Substitutions in a nanobody directed at an MBL fold hydrolase

A loop phenylalanine near the C terminus stands out in the binding site on this target, an MBL fold hydrolase from Bacteroidota. The site also includes a loop rich in charged and polar residues and several more aromatic side chains. All structures and outcomes described here are computed predictions, untested by experiment.

Target sequence: MISVKSFAFNPFQTNMYVLSDESLEAIVIDPSFSNAQEHAYFDSYILNNKLKLVGVFNTHLHFDHCLGAAYLDQKYGLNYAAHIDGLPFIDGAAKQASYYGLQITEIFAPKLFINGTDKIKFGKSELRILETPGHAAGSLCFVSDTDKFVITGDVLFKESIGRTDLPTGDLDLLLESIHTKLFSLGGDYKVYPGHGPKTSIAEEIARNPFLKFDEIP

Starting nanobody sequence: EVQLVESGGGLVQAGDSLRLSCTASGRISSFATMAWFRQAPGKEREFVSVISWNGRITDYADSVRGRFSISADSAKNTVYLQMNSLKPEDTAVYYCAVVQFPLGPLRRLSLLYDHWGQGTQVTVSS

Folding the sequences together gives this model.
Amino acid sequence: MISVKSFAFNPFQTNMYVLSDESLEAIVIDPSFSNAQEHAYFDSYILNNKLKLVGVFNTHLHFDHCLGAAYLDQKYGLNYAAHIDGLPFIDGAAKQASYYGLQITEIFAPKLFINGTDKIKFGKSELRILETPGHAAGSLCFVSDTDKFVITGDVLFKESIGRTDLPTGDLDLLLESIHTKLFSLGGDYKVYPGHGPKTSIAEEIARNPFLKFDEIP
Amino acid sequence: EVQLVESGGGLVQAGDSLRLSCTASGRISSFATMAWFRQAPGKEREFVSVISWNGRITDYADSVRGRFSISADSAKNTVYLQMNSLKPEDTAVYYCAVVQFPLGPLRRLSLLYDHWGQGTQVTVSS
């Protein structure tokens, strides 16, 4: 059974996930920590739980989801993986971080590339990958069918959806991704979003104000 | 580009009510998020209340919950903040802000709002 630990780091309260199973192998999704205090908090969690980090994966390459990638490379020897279509976001990421007062001088590009035909494996666990564009090019969701959850990045939130006004954003495409890729998973799947509290597919079908396709105003 | 104009500020006594208005010039997306923030002298700007334009989502800072009420009139391109049971600590410049996209759990983060009004002063004397 996969354990899902979340940390809300940086001024955007971006959810970083640590997934582990009974093997004590663990992966990081969206390394969002941005300063030494957040690094120490994460490191203590890894140490206290005797976890062995074996991979780092990104849902997408907006800067607030990448802030901690260099630290994981330096401290744990792990470069991160993402969809290649997100690479253009890296070029401006350090400037964006600087505008928000973060002391990050460089955000390195991922050296590993994944897409919807790949699987993520750690310990005895496996995640499949959904390509879910509309918020940002190269957006991915990570699914565990065994433990019935999906990590959605900035595609689907509790009672909201990803913004689509930034470069490569497309509202119709985002809605199509949610409807065809996420709503088809089944209502009992838990949703672990890039920001804010967890939810479920059933909850968002029933109550998301941006996804009520059958409701007449 | 949308522009926001706040109005309705003034000097009132503790316990009084006041209604602020924020009128937008230009189109507001049905996916927009609109909010009120305030800044007291010598303090940082803080979140007051938020409303989603096309949804029925509202939220309030704990310090105003139960006393303030946010509403929108899309026909008038206007957001209102009804402020009841005013206290001296509510004294601040009140700013209206908007983004043309959903913010979800980020609705309280001032750094994500792109368009701001000039502010309206509210002063509550004891």

Numbering is sequential along each chain and follows no antibody scheme. Initially, nanobody Phe31 in CDR1 rests against target Leu171 and Phe210, CDR2 meets target Pro209 and Phe210, and CDR3 supplies the rest of the interface.

1. With histidine in place of Gly104 and tyrosine in place of Leu111, both in CDR3, predicted binding is far weaker. Originally, the glycine backbone hydrogen-bonds to target Ser160 and the leucine contacts target Phe12 and Tyr100. The variant cannot be placed reliably on the target, so contacts do not explain the loss. The starting design is retained.

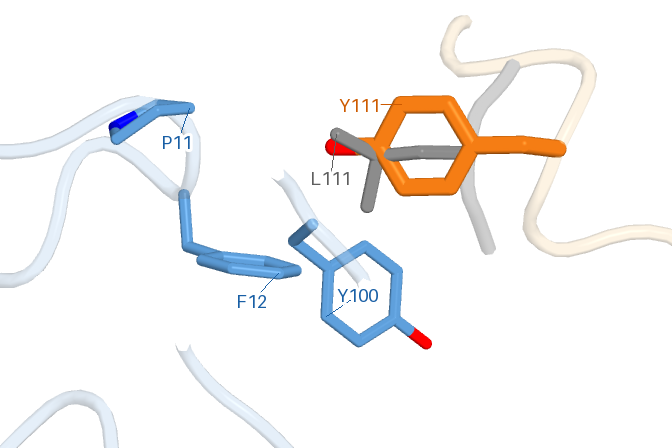
Tyrosine (orange) in place of nanobody Leu111 (gray), with target Pro11, Phe12 and Tyr100 in blue. Throughout, dashed lines are the polar contacts of just the one model drawn; the description keeps to bonds found in a majority of the models.

2. Arginine in place of Ile57 in CDR2 decreases predicted affinity and is not kept. The arginine preserves the contact with target Pro209 and adds a salt bridge to target Glu159. That pairing may not repay the cost of desolvating and ordering a long, charged side chain.

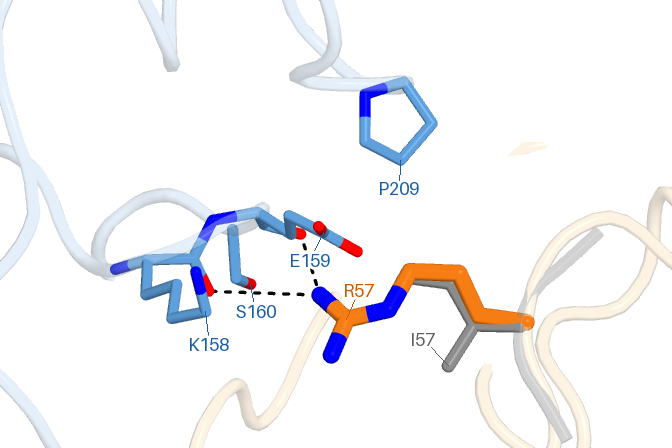
Arginine in place of nanobody Ile57, with target Glu159 and Pro209.

3. Serine in place of Phe101 in CDR3 greatly increases predicted affinity, giving the best design so far. Like the phenylalanine, serine lies against target Arg163 and Asp165, but it also hydrogen-bonds to the backbone of target Thr164. Nanobody Leu103 gains contact with target Arg163. A small polar side chain probably suits this charged stretch better than a bulky ring.

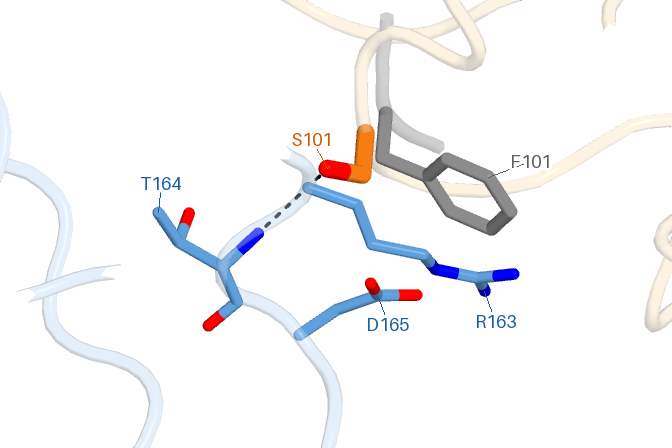
Serine in place of nanobody Phe101, with target Arg163, Thr164 and Asp165.

4. A CDR3 variant with tyrosine in place of Gln100 and phenylalanine in place of Leu109 ranks lower than the Ser101 design and is dropped. Nanobody position 100 only grazes target Asp165 with either side chain, while Phe109 keeps the contact with target Phe12 and adds Pro11. These contacts offer no clear reason for the decline.

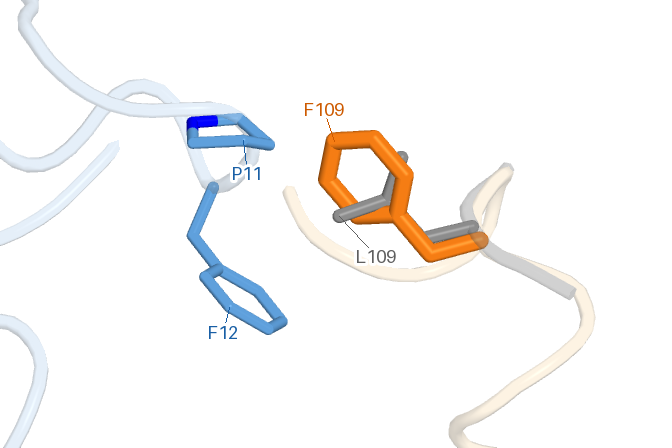
Phenylalanine in place of nanobody Leu109, with target Pro11 and Phe12.

5. Proline in place of Leu103 in CDR3 is computed to be highly unfavorable and is discarded. The residue leaves target Arg163 for Phe210, and its backbone takes over the hydrogen bond to target Ser160 from nanobody Gly104. Nanobody Ser101 loses its bond to target Thr164 and its contact with Asp165, suggesting that the rigid proline shifts the loop.

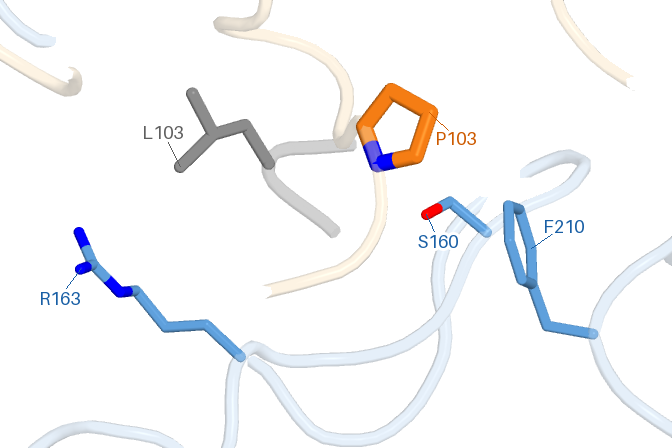
Proline in place of nanobody Leu103, with target Ser160, Arg163 and Phe210.

6. Glutamine in place of Gly104, together with threonine in place of Pro105, makes a much poorer predicted binder, and neither is kept. Beforehand, the CDR3 glycine bonds to target Ser160 and the proline sits against target Phe157, His195 and Gly196. No dependable bound arrangement emerges afterward. The glycine-proline pair may support a turn that the replacements cannot.

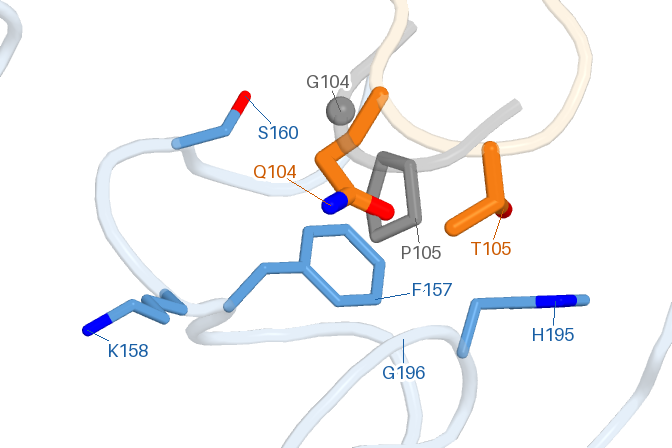
Glutamine and threonine in place of nanobody Gly104 and Pro105, with target Phe157, Ser160 and His195.

7. With glycine in place of Phe31 in CDR1 and methionine in place of Leu106 in CDR3, predicted affinity decreases sharply, and the variant is set aside. Position 31 loses its contacts with target Ile161, Leu171 and Phe210, while position 106 keeps target His195 but loses Phe12. Nanobody Ser101, Pro102 and Leu103 also give up interactions. Removing the ring from a hydrophobic patch is a plausible cause, though methionine may contribute.

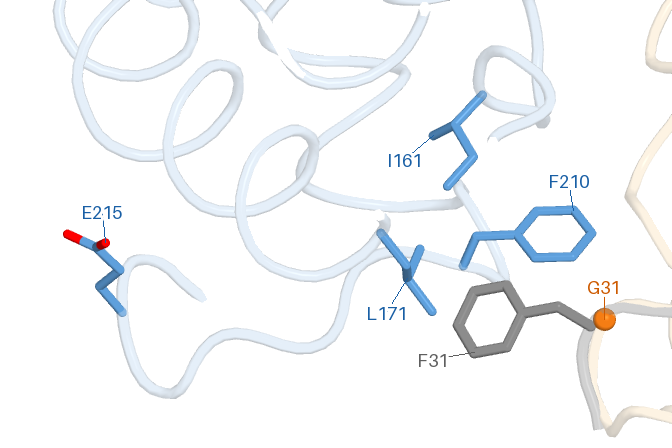
Glycine in place of nanobody Phe31, with target Ile161, Leu171 and Phe210.

8. Tyrosine in place of Phe31, paired with aspartate in place of Gly104, gives weaker predicted binding and is not adopted. Tyrosine retains the ring's contacts and adds a hydrogen bond to the backbone of target Phe210. Aspartate only brushes target Phe157 and Ser160, without the glycine's backbone bond, a loss that may outweigh any gain in CDR1.

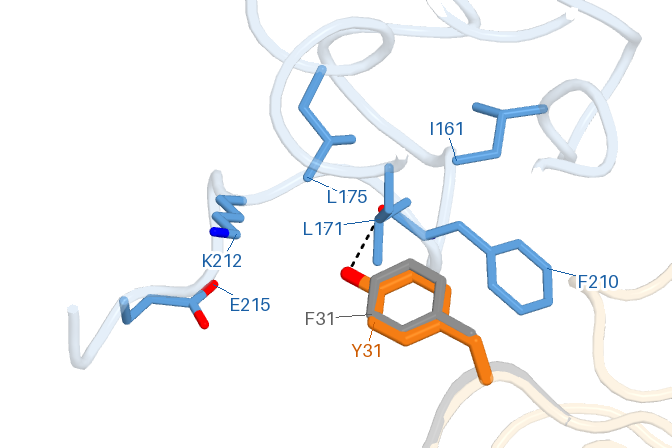
Tyrosine in place of nanobody Phe31, with target Ile161, Leu171 and Phe210.

9. Tryptophan in place of Arg56 in CDR2 and tyrosine in place of Asp114 in CDR3 leave predicted affinity essentially unchanged, so the Ser101 design stands. Tryptophan keeps the contact with target Pro209 and reaches Lys212. Tyrosine replaces a like-charge approach to target Asp165 with a hydrogen bond. These apparent gains bring no net benefit.

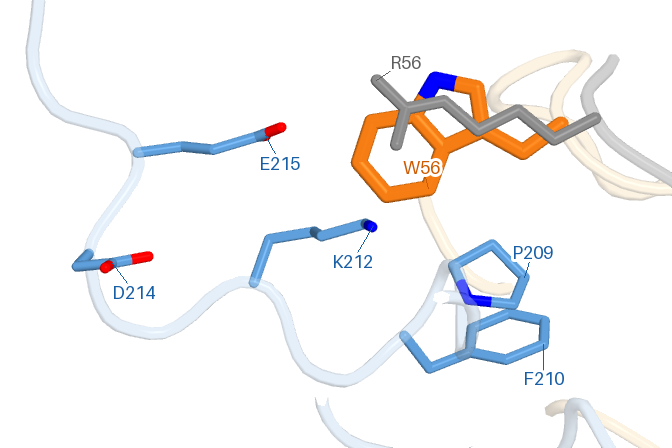
Tryptophan in place of nanobody Arg56, with target Pro209 and Lys212.

10. A variant with tyrosine in place of Phe31 and alanine in place of Arg56 ranks higher and becomes the best design so far. Tyrosine again adds a bond to the target Phe210 backbone while preserving the hydrophobic contacts. Alanine still touches target Pro209, as arginine does. Either substitution could supply the gain, but the result suggests that Asp104 is the liability in variant 8.

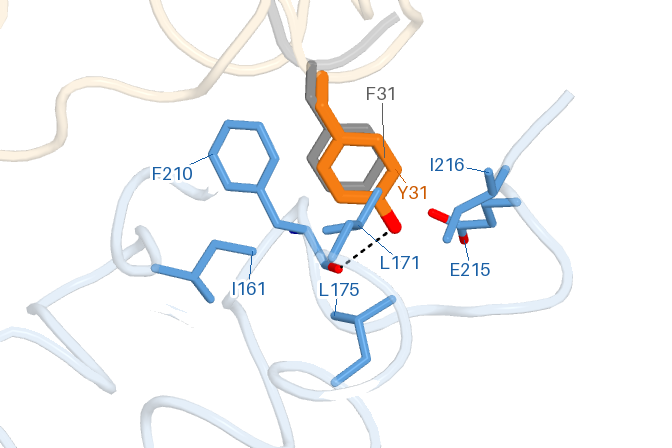
Tyrosine in place of nanobody Phe31, with target Ile161, Leu171, Leu175 and Phe210.

11. Phenylalanine in place of Pro102 in CDR3 makes a poorer predicted binder than variant 10 and is dropped. The ring adds target Leu171 to the proline's contacts with Ile161 and Phe210, but nanobody Tyr31 stops packing against those same two residues. Nanobody Ser101 also switches its hydrogen bond from target Thr164 to Asp165. The larger residue appears to displace its neighbors.

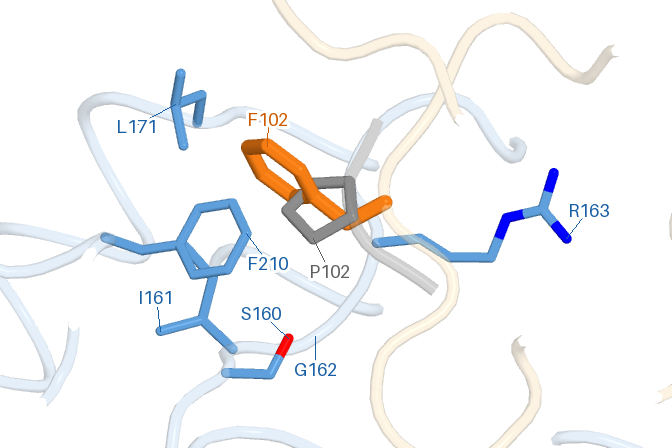
Phenylalanine in place of nanobody Pro102, with target Ile161, Leu171 and Phe210.

12. With histidine in place of Tyr31 and isoleucine in place of Asp114, predicted binding is comparable, and variant 10 is retained. Histidine contacts target Leu171 and Phe210 but loses Ile161 and the backbone hydrogen bond. Isoleucine, skimming target Arg163 and Asp165, removes the like-charge pairing. The effects may cancel, or both may be small.

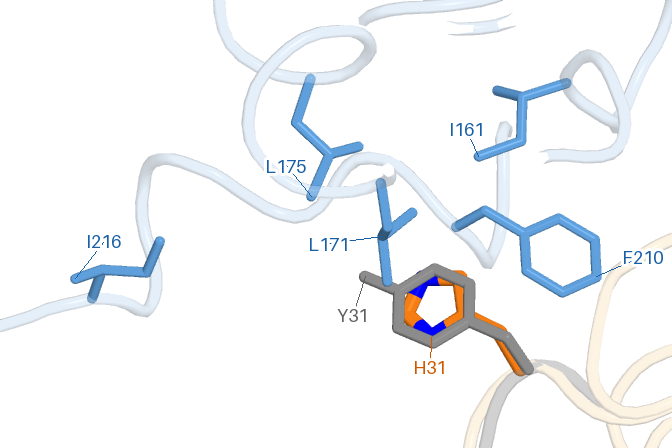
Histidine in place of nanobody Tyr31, with target Ile161, Leu171 and Phe210.

13. Methionine in place of Pro102 is computed to be unfavorable and is not kept. It maintains contact with target Ile161 and Phe210 and extends to Gly162 and Arg163. However, nanobody Tyr31 loses target Ile161, and nanobody Ser101 leaves target Arg163 and again trades its Thr164 bond for one to Asp165. Proline probably holds a loop shape that suits these neighbors.

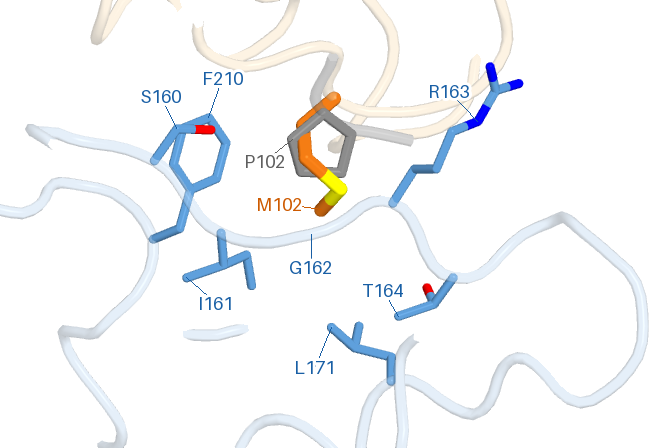
Methionine in place of nanobody Pro102, with target Ile161, Gly162, Arg163 and Phe210.

14. Glycine in place of Pro102 and valine in place of Leu111 greatly decrease predicted affinity, and both are discarded. Glycine loses target Phe210 and makes only glancing contact with Ile161 and Arg163, whereas valine still meets target Tyr100. Lost packing and a looser CDR3 are likely causes, although the two substitutions are not separated.

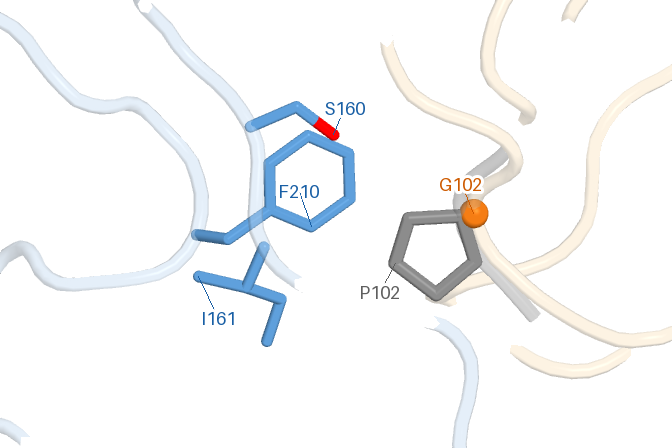
Glycine in place of nanobody Pro102, with target Ser160, Ile161 and Phe210.

15. With serine in place of Pro105 in CDR3, predicted binding is much weaker, so proline stays. Serine hydrogen-bonds to the backbone of target Gly196 but gives up the packing against Phe157, His195 and Gly196. The bond seems a poor exchange for the fit and rigidity of the ring.

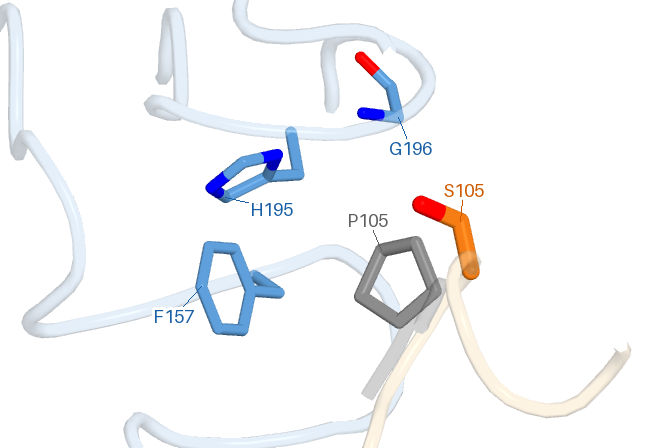
Serine in place of nanobody Pro105, with target Phe157, His195 and Gly196.

16. A variant with valine in place of Ile57 and isoleucine in place of Pro105 ranks far lower and is not adopted. The shorter valine loosens the contact with target Pro209 and merely grazes Glu159 and Phe210. Isoleucine keeps target His195 and Gly196 but misses Phe157. Hydrophobicity alone may not replace proline, though valine could share responsibility.

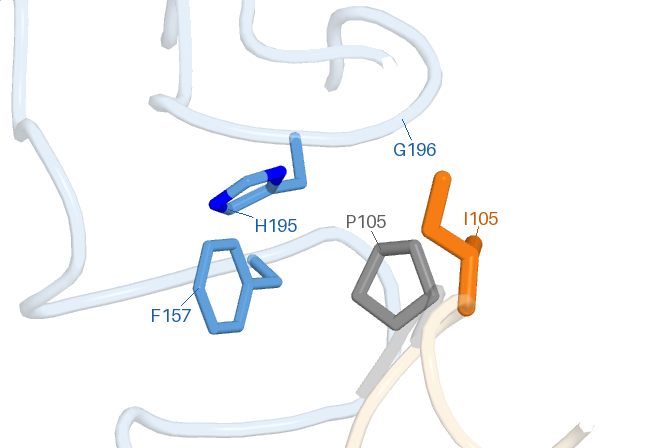
Isoleucine in place of nanobody Pro105, with target Phe157, His195 and Gly196.

The best design overall is variant 10, which differs from the start by Tyr31, Ala56 and Ser101. Its predicted binding is far stronger than that of the starting nanobody, and its interface is modelled with moderate confidence.

Final nanobody sequence: EVQLVESGGGLVQAGDSLRLSCTASGRISSYATMAWFRQAPGKEREFVSVISWNGAITDYADSVRGRFSISADSAKNTVYLQMNSLKPEDTAVYYCAVVQSPLGPLRRLSLLYDHWGQGTQVTVSS

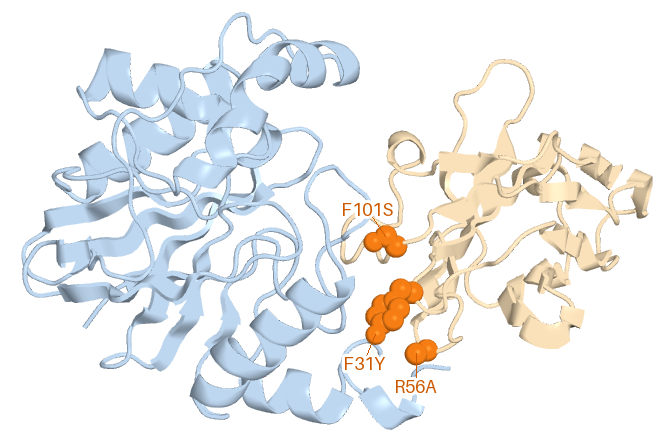
The final complex, with the target pale blue, the nanobody pale orange and its substituted side chains Tyr31, Ala56 and Ser101 as orange spheres.

Against this target, the predictions favor an interface carried by nanobody position 31 and CDR3 residues 101 to 105. The clearest gain comes from a small polar serine at 101 that bonds to the target Thr164 backbone. The preferred loop continues with Pro102 against target Ile161 and Phe210, Leu103 against target Arg163, Gly104 bonded to target Ser160, and Pro105 against target Phe157, His195 and Gly196. Position 31 appears to need an aromatic ring for the hydrophobic patch around target Leu171 and Phe210. Isoleucine is preferred to arginine at nanobody position 57, while positions 56 and 114 seem more tolerant. The predictions argue against a bulky ring at 101, against replacing residues 102 to 105, and against adding a contact at the expense of existing packing or backbone hydrogen bonds.